Interviewer: How does a nanobody grip an exposed strand, whose backbone needs hydrogen bonds while the nonpolar side chains around it need cover? That is the problem on this bacterial YcgL domain-containing protein.

Target sequence: METNVQPDDSVKDQWAFIVVQNPGTGSEQFMGFKTPENEQEFIPAFATKPEAEQCFLLMPKDIMNNKYEIQAIHRDDLILTARNNGFDVFLMDEKSCIKKKL

Starting nanobody: EVQLVESGGGVVQPGRSLRLSCAASGFTISDYGMHWVRQAPGKGLEWIGWIDTDGNPDYNPSLKSLVTISRDDSTNTLYLQMNSLRAEDTAIYYCARQKNLEKIVLIDYWGKGTLVTVSS

Modelled complex:
């Protein structure tokens, strides 16, 4: 059984769900967090939309002309965007537990 | 050193009101967007609202009639007023600071939270 010796190719080009502010506009931003323990900056991502919704209960739709939505994004694009801004991507479950670093 | 310290939590009866405070140090509170967020036992984070750098608040639509966020720049303190409290409002309440980067809206500092228990 060789599950741990290869890159995680089975999830390549897979989607993830993230929280996005003002999606589809020139002001679009991904929501990120900084851990207090080691000051690590990361973008939380979810394998499914219901997991994201449950972890971030009712996200507001209209904050001072800002909108927040849970949106699908290709994992490769997410990882590239995060890396370019100095952020890690953590795949999380509905209880805010980190499953793995992408 | 940036610190956020929430206070004012405790046990309160349904139907009553409660005001929470978030004392900020190490930065000028009016230079950042400031948020209130809560987490009920076994639940995810629920956004309550925020106040922008100009002092304009906005709220989670489901809570808008029940809460008011304000800021006192002279004491560097953020406030959350909650009215008509119900058992479902039992949660740990956090304040958090927002920093806007080019592609990322970052919540970079959190307080330790203050527990509100609504119980008869």
């Amino acid at each position: 059984m060789e599950t741990n010796v290869q890159p995680d190719d089975s999830v390549k080009d897979q989607w993830a769900f993230i929280v996005v502010q003002n999606p589809g506009t020139g002001s679009e931003q991904f929501m990120g967090f900084k851990t207090p323990e080691n000051e690590q900056e990361f973008i939380p991502a979810f394998a499914t939309k219901p997991e994201a919704e449950q972890c971030f209960l009712l996200m507001p739709k209209d904050i001072m002309n800002n909108k927040y939505e849970i949106q699908a994004i290709h994992r490769d694009d997410l990882i590239l965007t995060a890396r370019n801004n100095g952020f890690d991507v953590f795949l999380m479950d509905e209880k805010s537990c980190i499953k793995k670093k992408l | 050193e940036v610190q956020l310290v929430e206070s004012g939590g405790g046990v309160v009866q349904p139907g009553r009101s409660l005001r929470l405070s978030c004392a900020a140090s190490g930065f000028t509170i009016s230079d950042y967007g400031m948020h209130w967020v809560r987490q009920a036992p076994g639940k995810g984070l629920e956004w309550i609202g925020w106040i922008d750098t100009d002092g304009n608040p906005d709220y989670n639509p489901s809570l808008k009639s029940l809460v008011t966020i304000s800021r006192d720049d002279s004491t560097n303190t953020l406030y959350l007023q909650m009215n008509s409290l119900r058992a479902e409002d039992t949660a740990i309440y956090y304040c958090a600071r927002q920093k806007n980067l080019e592609k990322i809206v970052l919540i970079d500092y959190w307080g330790k939270g203050t527990l509100v228990t609504v119980s008869s």

Designer: The binder lays its CDR3 loop along target Phe30 to Lys34, while its framework and CDR2 meet target Cys55 to Met64. Numbering is sequential along each chain. All structures and outcomes here come from computation, not measurement.

Interviewer: The first trial gives the binder Asp58→Leu, Asn100→Ser and Ile104→Leu. What happens?

Designer: Predicted affinity is much lower. Asp58 originally hydrogen-bonds to the target's Met64 backbone, and Ile104 rests against target Ile43, Asn85 and Phe87. The variant cannot be placed reliably, so the cause is unclear.

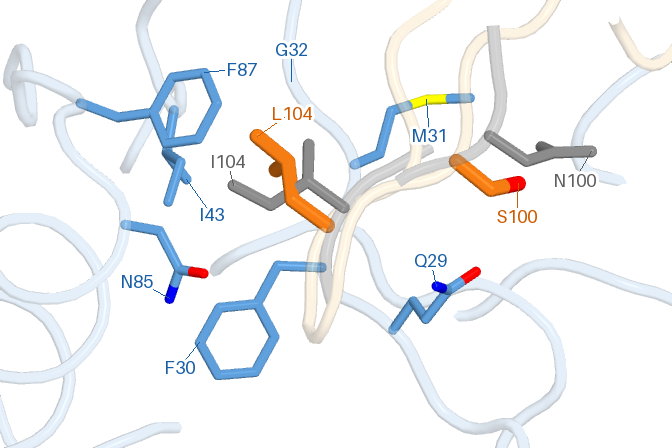
Ile104→Leu and Asn100→Ser near target Gln29 and Phe87, with old side chains gray, new ones orange and target residues blue. Dashes in these pictures mark polar contacts in a single prediction; the description keeps to bonds found in a majority of the models.

Interviewer: What about Gln98→Glu, Ile104→Met and Asp108→Glu?

Designer: The set underperforms in silico. It alters side chains that meet target Phe87 and Lys34, but yields no trustworthy pose to explain the decline.

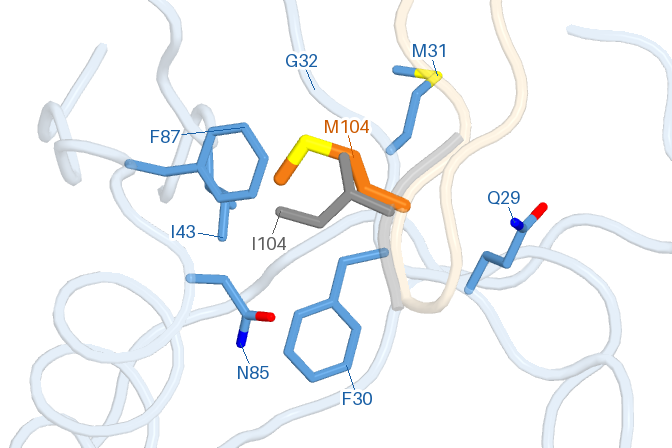
Ile104→Met near target Ile43, Asn85 and Phe87.

Interviewer: And Leu106→Phe with Asp108→Ile?

Designer: The calculation strongly favors this pair, which becomes the parent sequence, the basis for comparison. The loop's pairing slides by one residue. Leu106 lay against target Gly32, Phe33 and Phe87; Phe106 instead nestles among target Gln21, Gln29, Met31 and Tyr68, taking over Val105's backbone bonds to target Phe30 and Gly32. Where Asp108 merely leaned on target Lys34, Ile108 pairs with the target's Gly32 and Lys34 backbone and covers its Phe33. An aromatic ring and a strand-friendly branched residue plausibly suit this register.

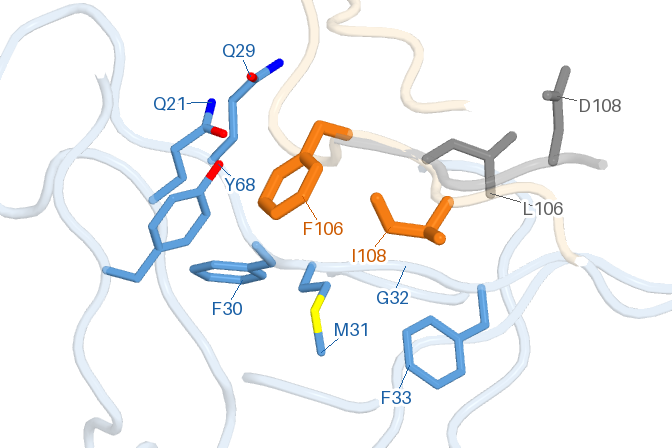
Leu106→Phe and Asp108→Ile near target Gln21, Met31, Phe33 and Tyr68.

Interviewer: How do Gln98→Glu and Ile107→Thr fare?

Designer: They are predicted to be very harmful. Position 98 loses its hydrogen bond to target Gln21, while Thr107 leaves target Phe87 and bonds to target Glu41. The losses may outweigh the gain, but neither replacement is isolated.

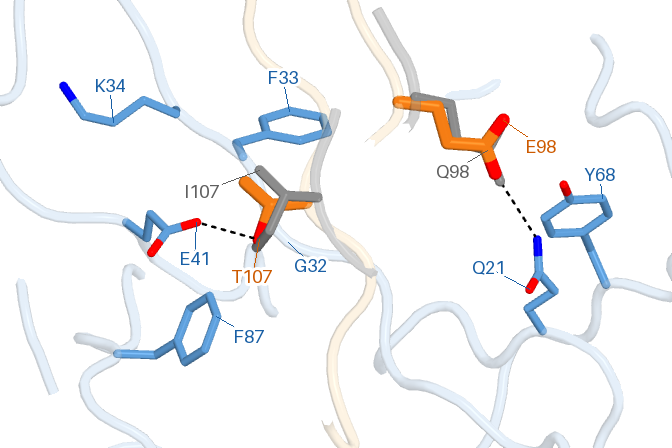
Ile107→Thr and Gln98→Glu near target Gln21, Glu41 and Phe87.

Interviewer: Trp50→Leu, Ile104→Thr and Ile108→Tyr?

Designer: That variant is inferior by the score. Tyr108 keeps the backbone pairing, and Thr104 trades packing for a hydrogen bond to target Asn85. The smaller Leu50 no longer reaches target Met64, which may contribute.

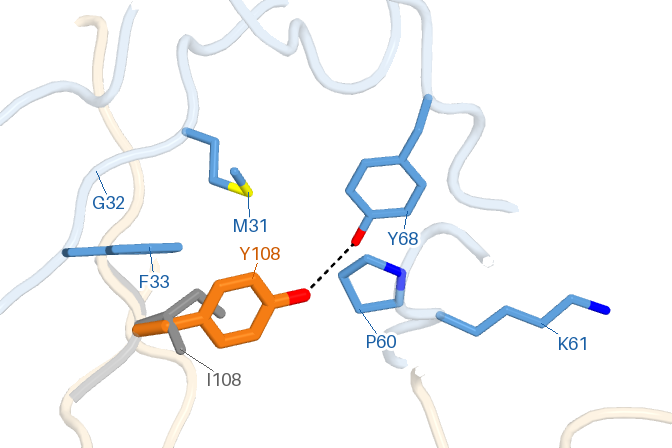
Ile108→Tyr near target Met31 and Phe33.

Interviewer: What of Gly33→Ile, Ile104→Thr and Ile107→Thr?

Designer: Predicted affinity is higher, and all three enter the parent sequence. In CDR1, Ile33 reaches target Ile63 and Met64, where glycine offered no side chain. Thr104 keeps its backbone bond but sheds packing, and Thr107 bonds to target Glu41. The added nonpolar cover is a plausible reason, though the credit is shared.

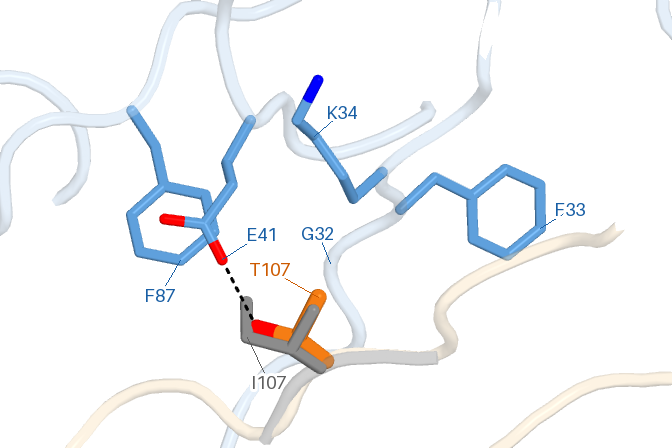
Ile107→Thr near target Phe33 and Glu41.

Interviewer: Next, Lys103→Tyr, Val105→Asn and Tyr109→Ser?

Designer: They are heavily disfavored by the calculation, with no dependable pose. Val105 normally sits among target Phe30, Ile43, Asn85 and Phe87, a mostly oily patch that may suit an amide poorly.

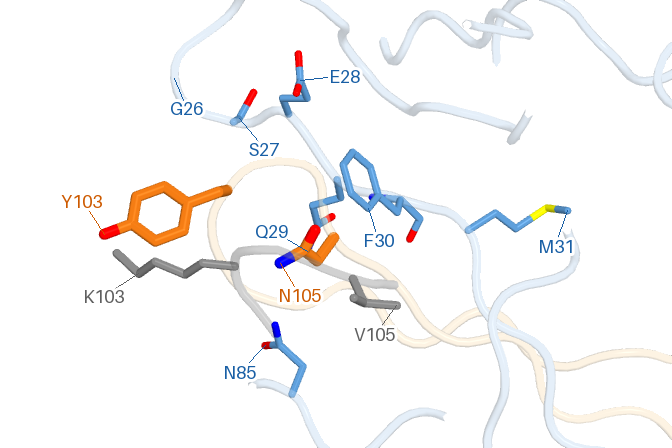
Val105→Asn and Lys103→Tyr, overlaid on the parent's pose, near target Gln29, Phe30 and Asn85.

Interviewer: And Ile33→Phe with Gln98→Val?

Designer: The pair badly underperforms in silico. The new ring still meets target Ile63 and Met64, but valine cannot make glutamine's hydrogen bonds to target Gln21 and Tyr68, a likely cost.

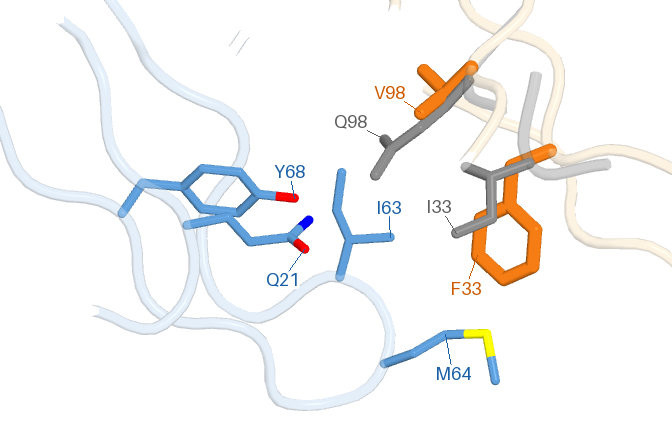
Ile33→Phe and Gln98→Val near target Gln21, Ile63, Met64 and Tyr68.

Interviewer: How about Trp50→Phe, Val105→Trp and Phe106→Gln?

Designer: Predicted affinity is far lower. Tryptophan may crowd valine's place beside target Ile43, and glutamine removes the ring lying against target Met31. With the placement uncertain, both ideas are conjecture.

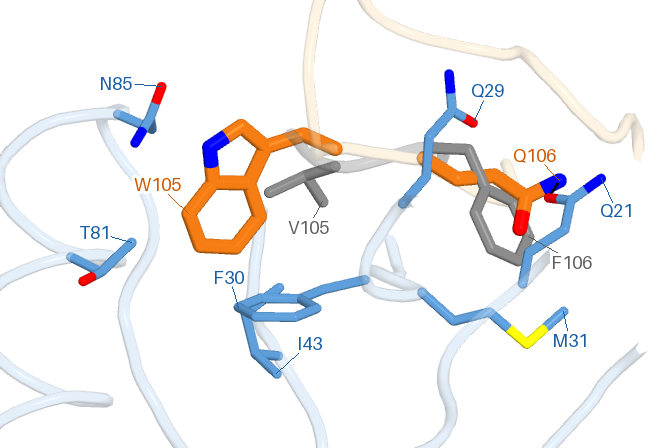
Phe106→Gln and Val105→Trp near target Gln21, Met31 and Ile43.

Interviewer: What does Val105→Thr do alone?

Designer: It is predicted to be harmful. Threonine retains target Phe87 but loses target Phe30, Ile43 and Asn85. Since it resembles valine in shape, the hydroxyl is probably what this patch dislikes.

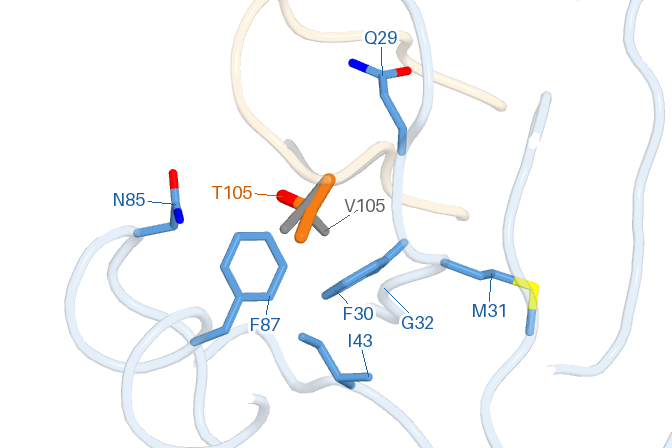
Val105→Thr near target Phe30, Ile43, Asn85 and Phe87.

Interviewer: And Tyr109→Gly?

Designer: That is predicted to be harmless, but no gain, so tyrosine stays. Packing against target Lys34 mostly disappears, along with a hydrogen bond to target Glu41, suggesting those contacts add little overall.

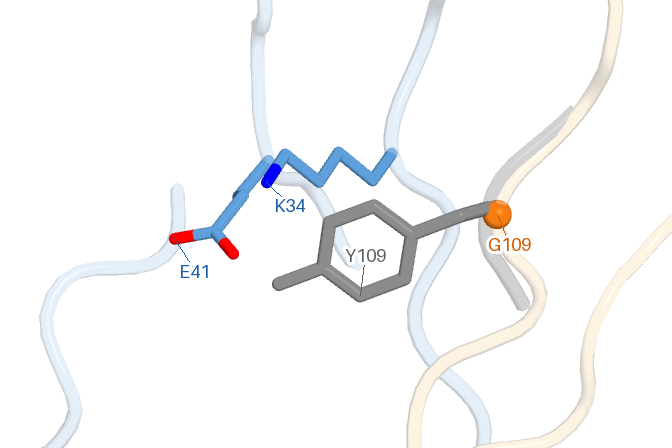
Tyr109→Gly near target Lys34 and Glu41.

Interviewer: Asn100→Leu with Lys103→Leu?

Designer: The result is far inferior by the score. Both original residues only graze the target around its Gln29, and the leucines engage it no further. The contacts do not explain so large a drop.

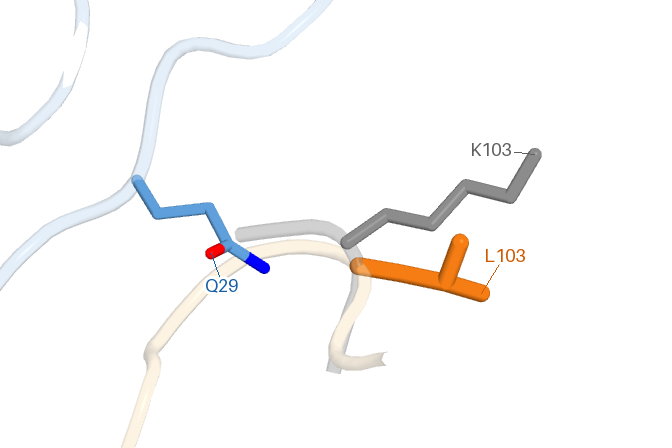
Lys103→Leu near target Gln29.

Interviewer: What follows from Phe106→Ser and Ile108→Asp?

Designer: The calculation strongly disfavors them and finds no convincing pose. The nonpolar cover over target Met31 and Phe33 gives way to a small hydroxyl and a charge, presumably poor substitutes there.

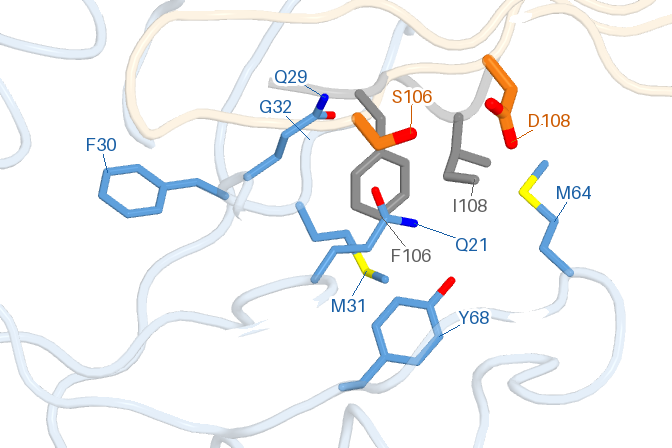
Phe106→Ser and Ile108→Asp near target Gln21, Met31 and Tyr68.

Interviewer: And Ile33→Phe by itself?

Designer: It underperforms in silico. The ring keeps target Met64 but loses target Ile63, so isoleucine seems the better shape. The drop is smaller than when Gln98→Val accompanies it, implying that valine carries its own penalty.

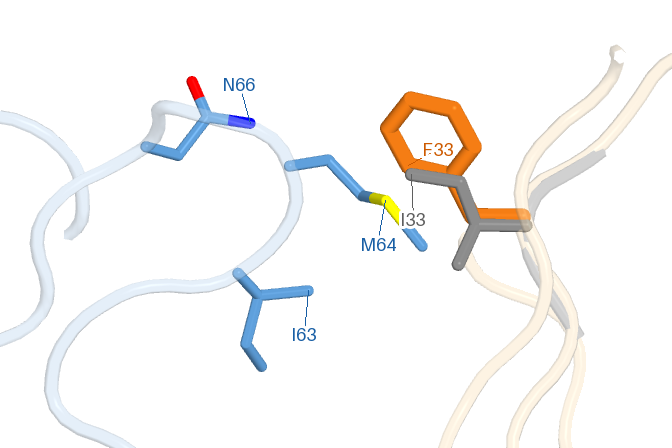
Ile33→Phe near target Ile63, Met64 and Asn66.

Interviewer: What about Gln98→Glu by itself?

Designer: It is predicted to be helpful and joins the parent sequence. Glu98 preserves the hydrogen bonds to target Gln21 and Tyr68 and adds packing against that tyrosine. A carboxylate may accept those bonds more strongly, provided it is positioned well: in an earlier combination it hardly reaches either partner.

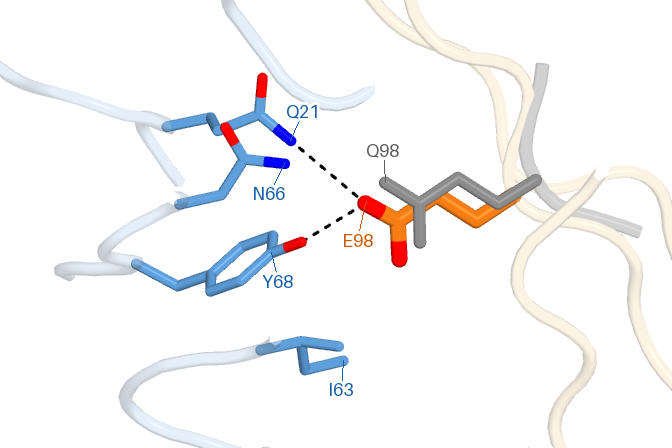
Gln98→Glu near target Gln21 and Tyr68.

Interviewer: Then Phe106→Leu, Thr107→Ile and Ile108→Asp?

Designer: Restoring these starting residues makes predicted affinity much lower. The pose shifts toward the old register, with Ile107 rather than residue 108 pairing with target Gly32 and Lys34. Binder Ile33 also loses target Ile63 and Met64, suggesting that the register positions distant contacts too.

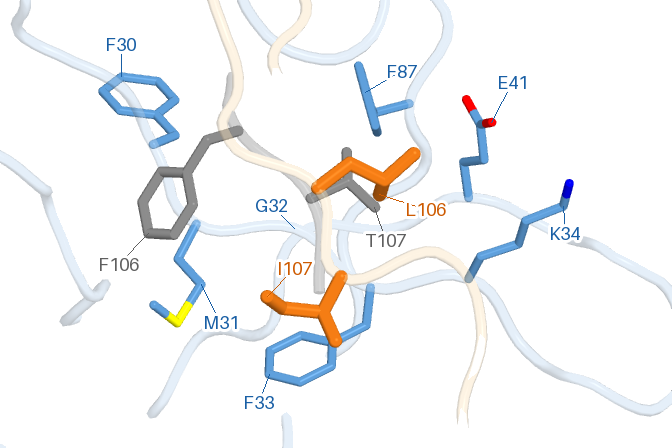
Phe106→Leu and Thr107→Ile near target Gly32, Phe33 and Lys34.

Interviewer: Val105→His and Phe106→Ser?

Designer: They are predicted to be very harmful. Polar groups replace the side chains covering target Phe87 and Met31, which probably weakens the packing, although no reliable pose shows how.

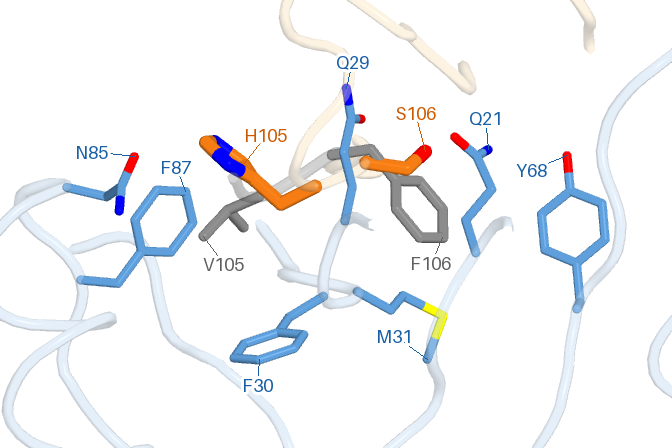
Phe106→Ser and Val105→His, overlaid on the parent's pose, near target Met31, Tyr68 and Phe87.

Interviewer: How do Asp52→Tyr, Asp54→Trp and Thr107→Ala compare?

Designer: They are inferior by the score. Tyr52 adds target Ile63, Trp54 settles against target Met64, and position 107 stays peripheral, while Glu98 loses its packing on target Tyr68. Extra aromatic contact evidently guarantees nothing, and the cause is unresolved.

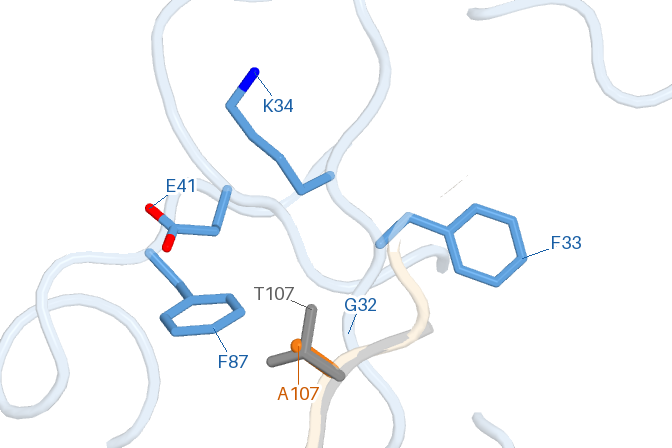
Thr107→Ala near target Gly32 and Phe87.

Interviewer: And Phe106→Leu alone?

Designer: It is strongly disfavored by the calculation. Leucine keeps the backbone bonds but loses packing against target Phe30 and Tyr68. Being nonpolar seems insufficient here without the ring's reach and flat face.

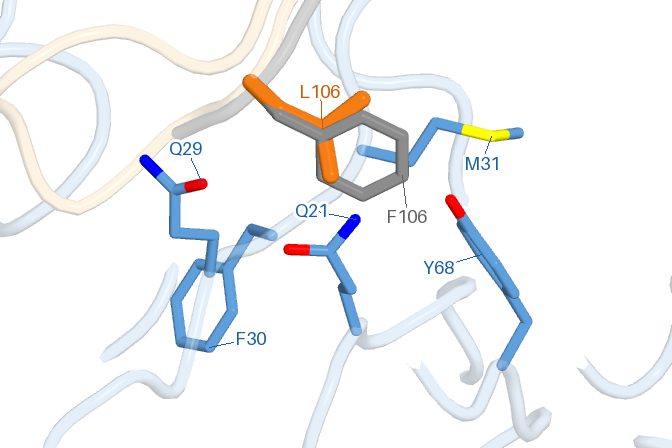
Phe106→Leu near target Phe30, Met31 and Tyr68.

Interviewer: Which design comes out best overall?

Designer: The one carrying Gly33→Ile, Gln98→Glu, Ile104→Thr, Leu106→Phe, Ile107→Thr and Asp108→Ile. It far outperforms the start in silico, and its interface is modelled with confidence.

Its sequence: EVQLVESGGGVVQPGRSLRLSCAASGFTISDYIMHWVRQAPGKGLEWIGWIDTDGNPDYNPSLKSLVTISRDDSTNTLYLQMNSLRAEDTAIYYCAREKNLEKTVFTIYWGKGTLVTVSS

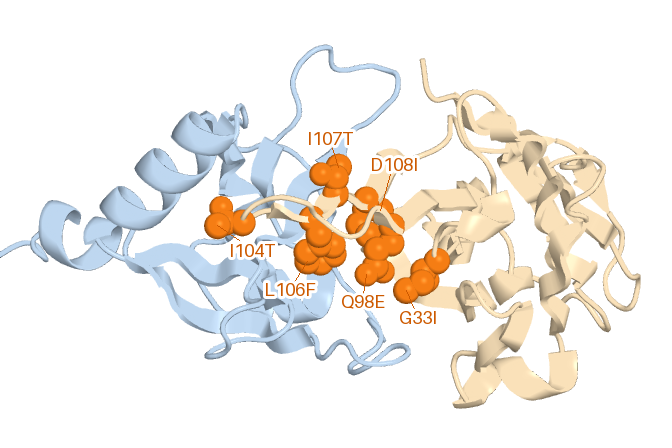
The final complex, with the target pale blue, the binder pale orange and side chains that differ from the start as orange spheres.

Interviewer: So what does this target want from a binder?

Designer: The predictions favor a CDR3 whose residues 106 and 108 pair with the backbone of target Phe30, Gly32 and Lys34. Single replacements support an aromatic Phe106, a small nonpolar Val105 beside target Phe87, a branched Ile33 against target Ile63 and Met64, and Glu98 accepting hydrogen bonds from target Gln21 and Tyr68. Nonpolar Ile108 and the threonines at 104 and 107 are supported only in combinations. Framework Leu45, Trp47 and Trp110 add packing and backbone bonds, though no trial tests them.

The calculations disfavor polar residues at 105, losing the ring at 106, phenylalanine at 33, leucines at 100 and 103 together, and a return to the starting register. The side chain of binder Tyr109, by contrast, appears dispensable.